# Side-chain substitutions at the interface of an antibody Fv and a DUF5776 domain

A loop glutamate stood out in the site, reached by both chains of the starting antibody Fv. It belonged to the target, a DUF5776 domain-containing protein from Lactobacillales. All structures and effects on binding were computational predictions, and none was measured.

Target sequence: VDSSDYTDGYYAVDKQNDDKYYRVIRHRGIVIYNSPIFDKKHAVGKIGSNSRIKVEKVVHYKGITRLYIGHGRYITANETWVNKE

Starting Fv: VH: EVQLQESGPSLVKPSQTLSLTCSVTGDSISNYPISWIRKFPGNKLEYMGYIGYNGGTIYHPSLKSRISITRDTSKNQYYLQLNSVTTEDTATYYCASESKQVWGAGTTVTVSS VL: DIVLTQSPATLSVTPGDSVSLSCRASQSKSNILHWYQQKSHESPRLLIKYNNERSSGIPSRFSGSGSGTDFTLSINSVETEDFGMYFCQQNPNRLSTFGGGTKLEIK

This is the structural model for those sequences.
């Protein structure tokens, strides 16, 4: 498996993407998970549309990435759902 | 400070391919996204397409059959190619980065015999 | 697809007037709207981002409001440098759309 920092449609693992605020741009908001595995049993909260959240780092998860927001919590790194500020 | 500047021909004949370059200065190009937008005579803006962090593209459906957006990170450049132009493609063309909140100065392209 | 309808198309005012520019989305598929100003022979300049946040360097006489499908740009006490075109923009799924524009001109 390639350790490349690039994944189509997701923020890459790259220091320019770490330690930044991201804005939720998805109309329905996004889910907060307590694992890189995004399923119902790991869902622990939500962030509404147009809200900002501090992202500590971008991490690899299989063929895509996740945004790590600290304290064991993850959100989507889909660039059509969140916008790096 | 990041600056964007468009360059290319000011006159293109119908049926030819329009090719424009967006050059980045003031920062080394990484993989951040840029968009191409054009302004028609009459002050209408049209979003043409987007190239994202990983080089993936999203094109306006009306242009999808004849547009290509690419980049060369070693040259700090992004490119727009629009095939089979007609006089209706006469416009001022801009490249822009939402993430850097900057637009280029624009380049006016006339499509005429 | 979302169509953004701006009204009025032209707004003629005297410096010092306060005005409101309207942008209406055809669908409620994005709650986020941005406003741009474009003066003659210049590139567009971001005025208001995310409905109501002024961009850096934008005077406080500009403000934005609205949600859902109805959005407003307000200019309190128009100054001579404010004349030009105003565009609204939504960017659902990274495929942007612009309104048709409002021309703000001197009466």
């Amino acid at each position: 498996v390639d350790s490349s920092d690039y994944t189509d449609g997701y923020y890459a693992v790259d220091k320019q993407n770490d330690d930044k605020y991201y804005r939720v741009i998805r109309h329905r908001g996004i889910v907060i998970y307590n694992s890189p595995i995004f399923d119902k049993k790991h869902a622990v909260g939500k962030i509404g549309s147009n809200s900002r959240i501090k992202v500590e780092k971008v991490v690899h998860y299989k063929g895509i990435t996740r945004l790590y927001i600290g304290h064991g919590r993850y959100i989507t790194a889909n660039e059509t759902w969140v916008n790096k500020e | 400070e990041v600056q964007l500047q468009e360059s290319g021909p000011s006159l293109v004949k119908p049926s030819q391919t329009l090719s424009l370059t967006c050059s980045v200065t003031g920062d080394s190009i990484s993989n951040y996204p840029i968009s191409w937008i054009r302004k028609f005579p009459g002050n209408k803006l049209e979003y043409m397409g987007y190239i994202g962090y990983n080089g993936g593209t999203i094109y306006h459906p009306s242009l999808k059959s004849r547009i290509s957006i690419t980049r060369d990170t070693s040259k700090n450049q992004y490119y727009l190619q629009l095939n089979s132009v007609t006089t209706e493609d006469t416009a001022t063309y801009y490249c822009a980065s939402e993430s850097k909140q900057v637009w280029g100065a624009g380049t006016t392209v006339t499509v005429s015999s | 697809d979302i169509v953004l309808t701006q009204s009025p198309a032209t707004l003629s005012v005297t410096p010092g007037d306060s005005v409101s520019l309207s942008c209406r989305a055809s669908q409620s598929k994005s709650n986020i709207l941005h406003w741009y100003q474009q003066k003659s022979h210049e590139s567009p300049r971001l005025l208001i981002k995310y409905n109501n946040e002024r961009s850096s360097g934008i005077p406080s006489r500009f403000s934005g409001s609205g949600s859902g499908t109805d959005f407003t740009l307000s200019i309190n006490s128009v100054e001579t440098e404010d004349f030009g075109m105003y565009f609204c923009q939504q960017n659902p799924n990274r495929l942007s759309t612009f309104g048709g524009g409002t021309k703000l001109e001197i009466k």

Binder residues carry the prefix H: (heavy chain) or L: (light chain), and target residues have none. Numbering is sequential along each chain. Each candidate was made from the best design so far, called the template.

## CDR-L3 and the surrounding loops

The first candidate carried L:R94L. This CDR-L3 arginine had hydrogen-bonded to Y11, N83 and the backbone of E79 and V82, while lying against T80 and N83. Introduced into this binder, the substitution was a large setback for predicted binding, and the starting design remained the template. No reliable pose emerged. A leucine side chain cannot donate hydrogen bonds, so the loss of the arginine's polar network was the likely cause.

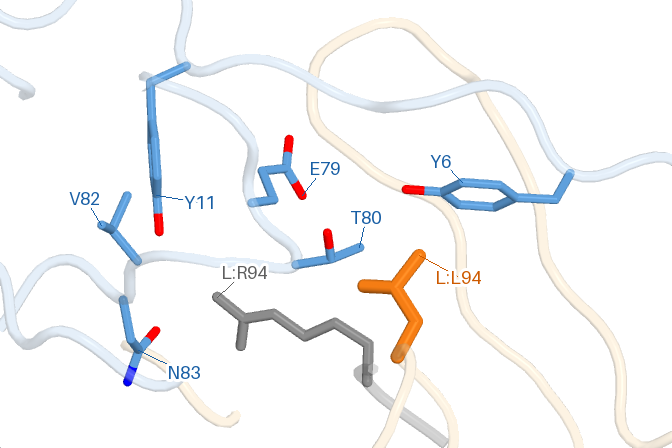
L:R94L with Y11, E79, T80, V82 and N83, showing the old side chain in gray, the new one in orange and target residues in blue. Only one of the repeated predictions is pictured each time, with dashes for its possible hydrogen bonds; only those that persist from model to model count as bonds in the text.

H:N54T was paired with L:N93R. In CDR-H2, H:N54 had rested on Y6 and hydrogen-bonded to the backbone of T7 and Y10, whereas L:N93 only grazed T80. The candidate roughly tied with the template on predicted affinity and was not kept. H:T54 merely brushed G9, Y10 and E79, but L:R93 met Y6 and formed a salt bridge with D8. A gain on one chain may have offset a loss on the other.

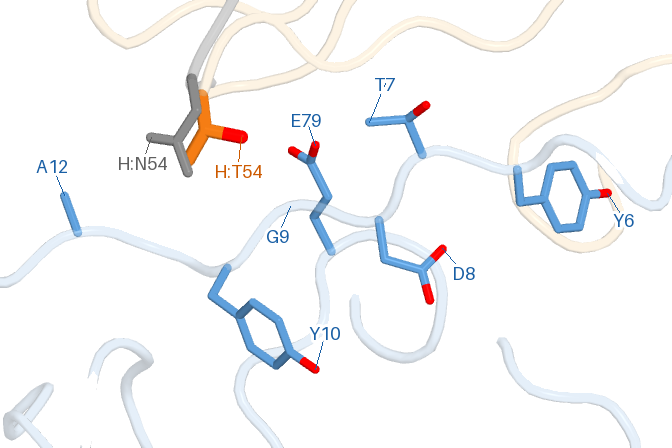
H:N54T with Y6, T7, G9, Y10 and E79.

The next candidate combined H:G52D, L:S28R and L:I32T. H:G52 had sat just within reach of E79. In CDR-L1, the L:S28 backbone had hydrogen-bonded to H27, and L:I32 had packed against I25 and N50. With these substitutions, the modelled complex was far weaker, and they were discarded. The Fv could not be placed with confidence. Repulsion from E79 and reduced nonpolar contact with I25 were both plausible, but neither was isolated.

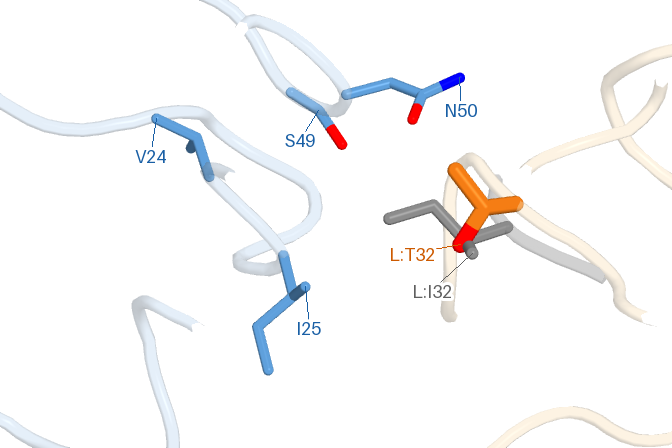
L:I32T, laid onto the template's pose, with V24, I25, S49 and N50.

H:Y53D, L:Y50T and L:R94T were tested together. H:Y53 had leaned on Y11 and K84, L:Y50 in CDR-L2 had packed against R23 and hydrogen-bonded to N83, and L:R94 had held its polar network. The candidate showed much poorer predicted binding and was set aside. Its pose was uncertain. Shortening three large side chains probably removed too much of the interface, although their separate effects were unknown.

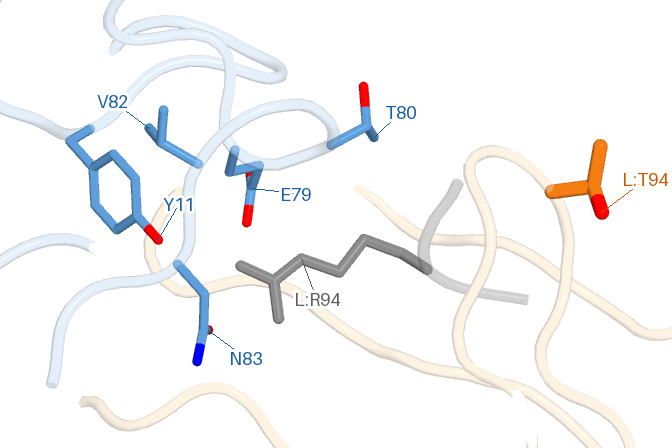
L:R94T, laid onto the template's pose, with Y11, E79, T80, V82 and N83.

## CDR-H1, CDR-H3 and the rim of the site

H:N31D and L:N51D each replaced an amide with an acid. H:N31 in CDR-H1 had hydrogen-bonded to Q16, and L:N51 had made only glancing contact with N50. The binder's predicted hold on the target was far weaker, and the template stood. No dependable pose was available to explain this. Aspartate lacks asparagine's side-chain donor, and added negative charge may have suited a site with several acidic residues poorly.

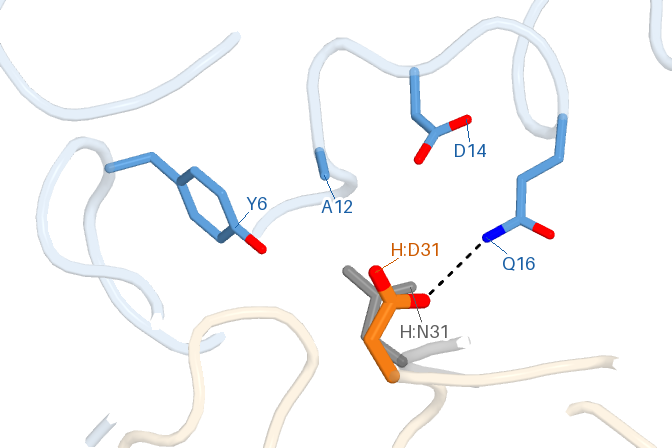
H:N31D with Y6, A12, D14 and Q16.

H:S99N altered a CDR-H3 serine that had no steady contact with the target. The computed verdict was approximately neutral for binding, and the substitution was not adopted. H:N99 just reached K84, and L:N31 gained a hydrogen bond to S49. These peripheral contacts apparently added little.

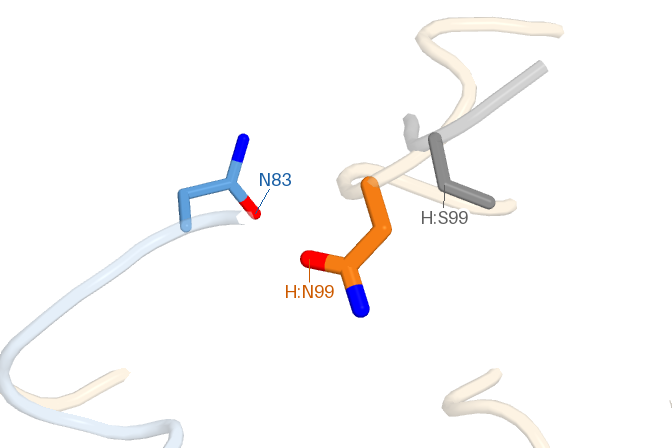
H:S99N with N83.

H:E98L and L:N31T changed two marginal residues, the first skimming N83 and the second H27 and S49. Introduced together, they were a setback for predicted binding and were dropped. H:L98 made no lasting contact, while L:T31 hydrogen-bonded to S49. The contacts did not readily explain the decline.

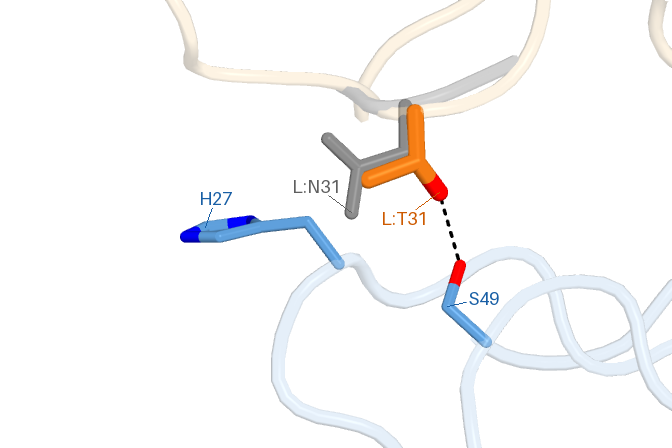
L:N31T with H27 and S49.

## The tyrosines of CDR-H2 and CDR-L2

Another candidate carried H:Y53L, H:E98Q and L:Y50E. H:Y53 had covered Y11 and K84, H:E98 had grazed N83, and L:Y50 had engaged R23 and N83. Against the template, it lost heavily on predicted affinity and was not retained. No trustworthy pose was obtained. Removing two aromatic rings may have been costly, and any attraction between the new glutamate and R23 was evidently insufficient to rescue the combination.

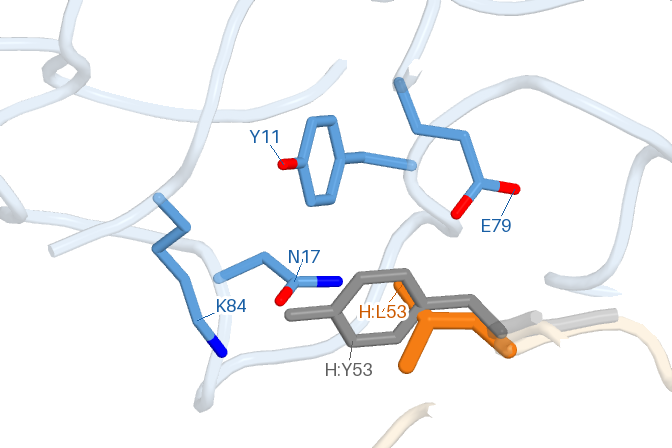
H:Y53L, laid onto the template's pose, with Y11, N17, E79 and K84.

L:Y50W changed only the tyrosine that lay against R23 and hydrogen-bonded to N83. When it was introduced, the modelled complex was weaker, so the tyrosine stayed. Tryptophan packed against R23, I25 and N83 but made no hydrogen bond to N83. The larger ring seemingly could not make up for a well-placed hydroxyl.

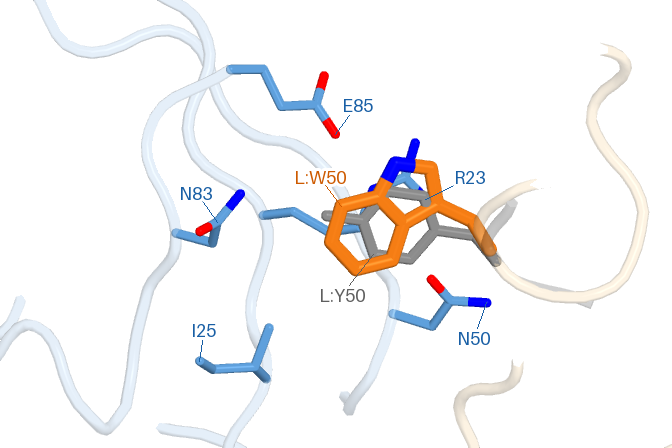
L:Y50W with R23, I25, N50 and N83.

H:Y53A and H:N54S shortened adjacent CDR-H2 residues. The tyrosine had contacted Y11 and K84, and the asparagine Y6 and the backbone of T7 and Y10. The candidate showed better predicted binding and became the template. Both new residues hydrogen-bonded to E79 through their backbones, and H:S54 also bonded to it through its hydroxyl and rested on G9. Farther away, H:K64 gained a salt bridge with D2. Smaller side chains probably let the loop settle around the glutamate, whose carboxylate readily accepts hydrogen bonds, although neither substitution could be credited alone.

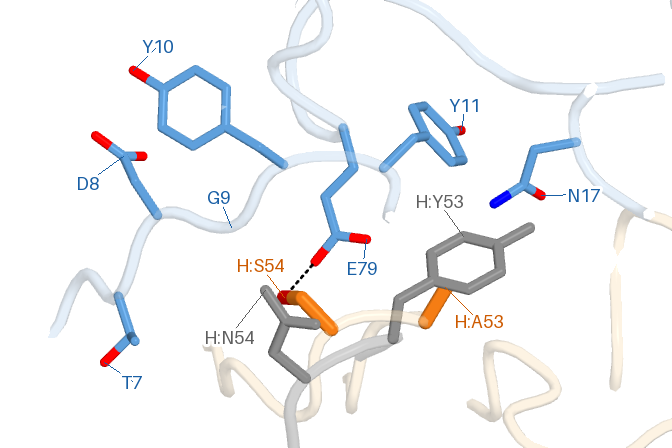
H:Y53A and H:N54S with T7, G9, Y10, Y11 and E79.

On this template, H:Y50F was combined with L:S28A and L:Y50S. H:Y50 had only lightly touched E79 here, the L:S28 backbone had bonded to H27, and L:Y50 had packed against R23 and N50 while bonding to N83. The binder's predicted hold was weaker, and the candidate was discarded. L:A28 preserved the backbone bond, H:F50 had no steady contact, and L:S50 bonded only to N50. A backbone bond between H:T57 and T7 disappeared, and L:K49 came close to the similarly charged R23. Losing the ring beside R23 may have both removed packing and exposed this repulsion.

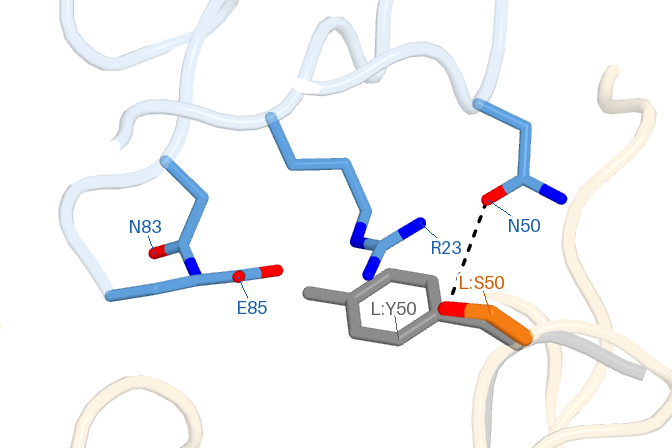
L:Y50S with R23, N50, N83 and E85.

## CDR-L1 and the heavy-chain edge

L:I32F enlarged the side chain that sat against I25 and N50. The computed verdict was destabilizing for binding, and isoleucine was retained. Phenylalanine kept both contacts and added S49, but H:T57 lost its bond to T7, and H:K64 parted from D2 and D5. The bulkier ring may have shifted the whole Fv, gaining local contact at the expense of overall fit.

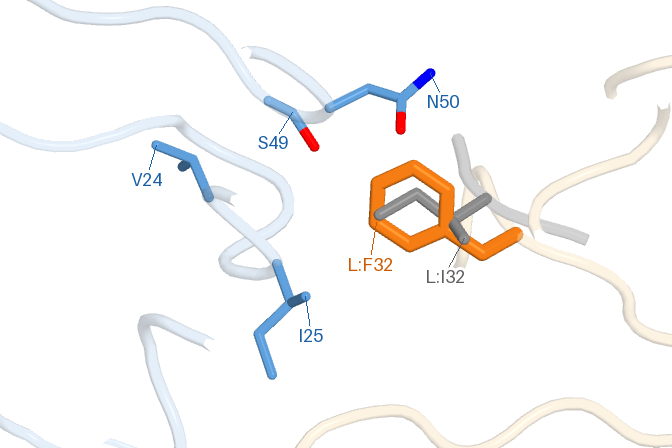
L:I32F with V24, I25, S49 and N50.

H:S30T added a methyl group to a CDR-H1 residue with no persistent target contact. In this binder, it was an essentially neutral change for predicted binding and was not carried forward. H:T30 grazed Q16, and the salt bridge between H:K64 and D2 was lost, which suggested that this bridge contributed little.

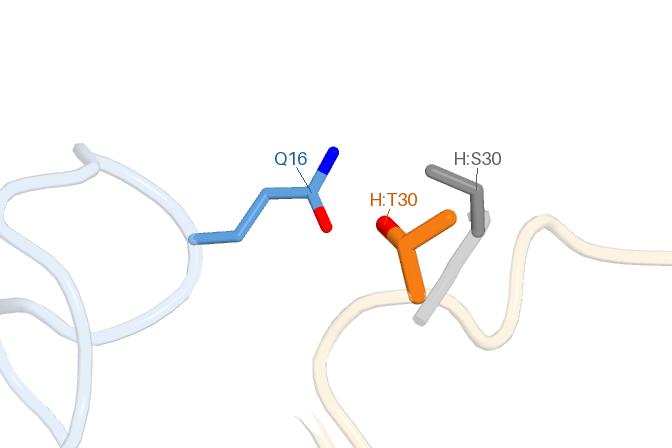
H:S30T with Q16.

H:I58L, L:K29L and L:N93W were introduced together. H:I58 in CDR-H2 had packed against Y6, while L:K29 and L:N93 had brushed H27 and T80, respectively. The candidate lost by a wide margin on predicted affinity, leaving the template in place. Its pose was unresolved, and the modest original contacts offered no clear explanation. Altered branching beside Y6, loss of a positive charge and crowding next to L:R94 were all possible.

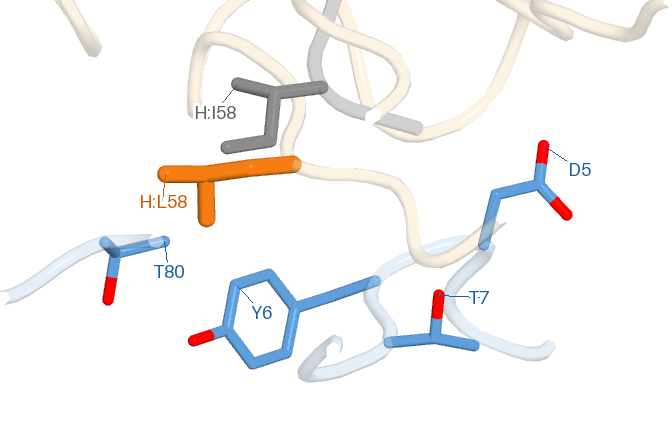
H:I58L with D5, Y6, T7 and T80.

H:G56L placed a side chain on a CDR-H2 glycine that had scarcely reached T7. With this substitution, the modelled complex was tighter, and the candidate became the template. H:L56 packed against G9 and E79, and H:A53 now met Y11. The new packing apparently outweighed the loss of the bonds from H:T57 to T7, H:K64 to D2 and L:Y50 to N83. Leucine probably filled space that glycine had left open between two target loops.

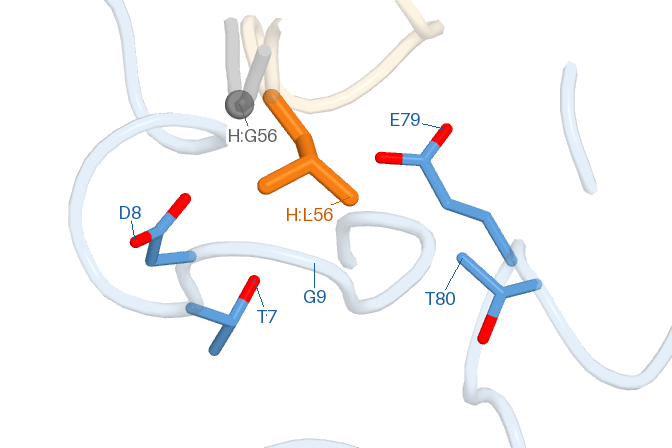
H:G56L with T7, D8, G9, E79 and T80.

## The first and third loops of each chain

H:N31S, H:S99N and L:S28N were then combined. H:N31 and H:S99 had made faint contact with Q16 and K84, respectively, and the L:S28 backbone had bonded to H27. The candidate showed better predicted binding and was adopted as the template. H:S31 had no steady contact, L:N28 kept the bond to H27, and H:N99 hydrogen-bonded to the K84 backbone. That new bond was a plausible contributor, but H:S99N alone had been neutral earlier, so the gain may have depended on the altered template or the accompanying substitutions.

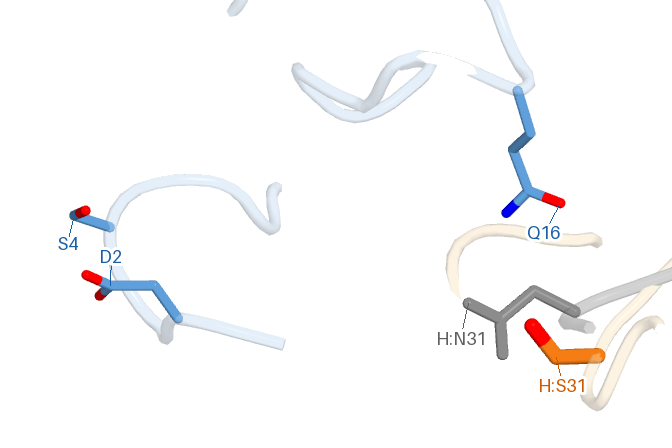
H:N31S with D2, S4 and Q16.

H:S30T was tested in this background, where the serine again lacked a steady contact. The binder's predicted hold was about the same, and the serine was kept. Threonine once more only skimmed Q16, consistent with a position too peripheral for a methyl group to matter.

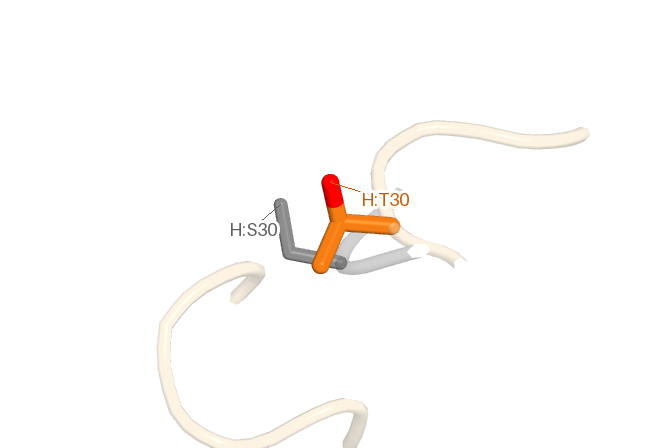
H:S30T, with no target residue near enough to be drawn.

H:E98R, L:I32F and L:P92Y formed a further candidate. Of the original residues, only L:I32 had steadily contacted the target, at I25 and N50. The computed verdict was strongly destabilizing for binding, and the template was retained. L:F32 again added S49, whereas H:R98 and L:Y92 found no stable partner. H:N99 gained contact with N83 and L:N31 bonded to H27, but E79 lost its hydrogen bonds from H:Y50 and the H:S54 backbone, along with its packing against H:L56. The combined bulk may have tilted CDR-H2 away from the glutamate.

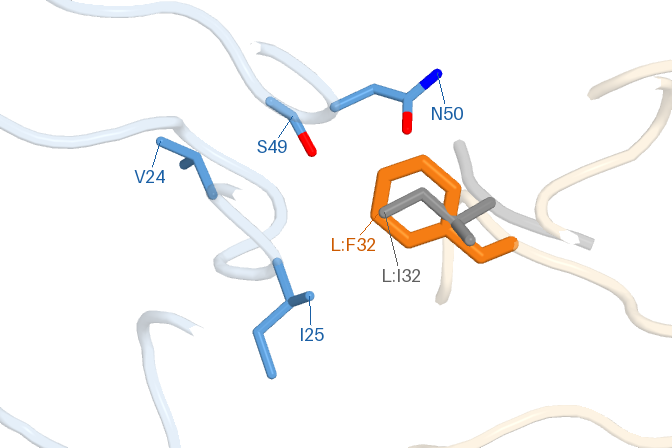
L:I32F with V24, I25, S49 and N50.

## The interface as a whole

The best design carried H:N31S, H:Y53A, H:N54S, H:G56L, H:S99N and L:S28N. Its predicted binding was far better than that of the starting Fv, and its interface was modelled with confidence.

Final Fv: VH: EVQLQESGPSLVKPSQTLSLTCSVTGDSISSYPISWIRKFPGNKLEYMGYIGASGLTIYHPSLKSRISITRDTSKNQYYLQLNSVTTEDTATYYCASENKQVWGAGTTVTVSS VL: DIVLTQSPATLSVTPGDSVSLSCRASQNKSNILHWYQQKSHESPRLLIKYNNERSSGIPSRFSGSGSGTDFTLSINSVETEDFGMYFCQQNPNRLSTFGGGTKLEIK

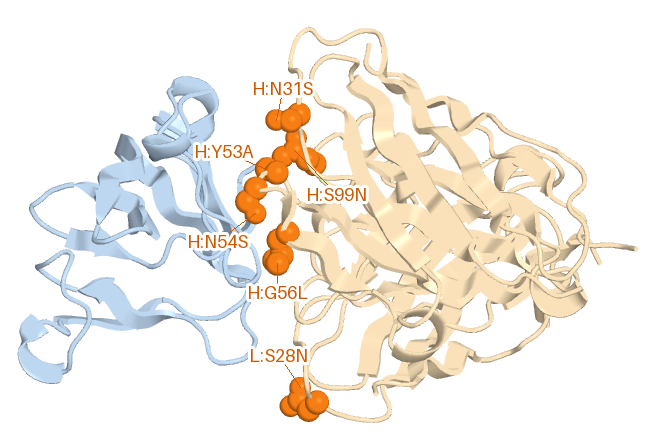
The final complex, with the target in pale blue, the binder in pale orange and side chains that differ from the start as orange spheres.

The predictions favored a binder that surrounded E79 and engaged the strand from V82 to K84. In CDR-H2, this meant small residues at H:53 and H:54, hydroxyl groups from H:S54 and H:Y50 directed at E79, and a leucine at H:56 against G9 and E79. Arginine was favored at L:94, where it linked Y11, N83 and the backbone of E79 and V82. An asparagine at H:99 reached the K84 backbone, although its own benefit was not established. Elsewhere on the light chain, the preferred design kept isoleucine at L:32 against I25 and N50, tyrosine at L:50 against R23 and bonded to N83, and the salt bridge from L:E53 to R23, which was never varied. L:28 bonded to H27 through its backbone, whether as serine, alanine or asparagine.

The predictions disfavored leucine at L:94 and larger aromatic side chains at L:32 or L:50. Combinations that introduced acidic residues also fared poorly, though charge was never tested alone. Above all, they favored a close fit around E79 over extra bulk that gained contacts on one chain while loosening the other.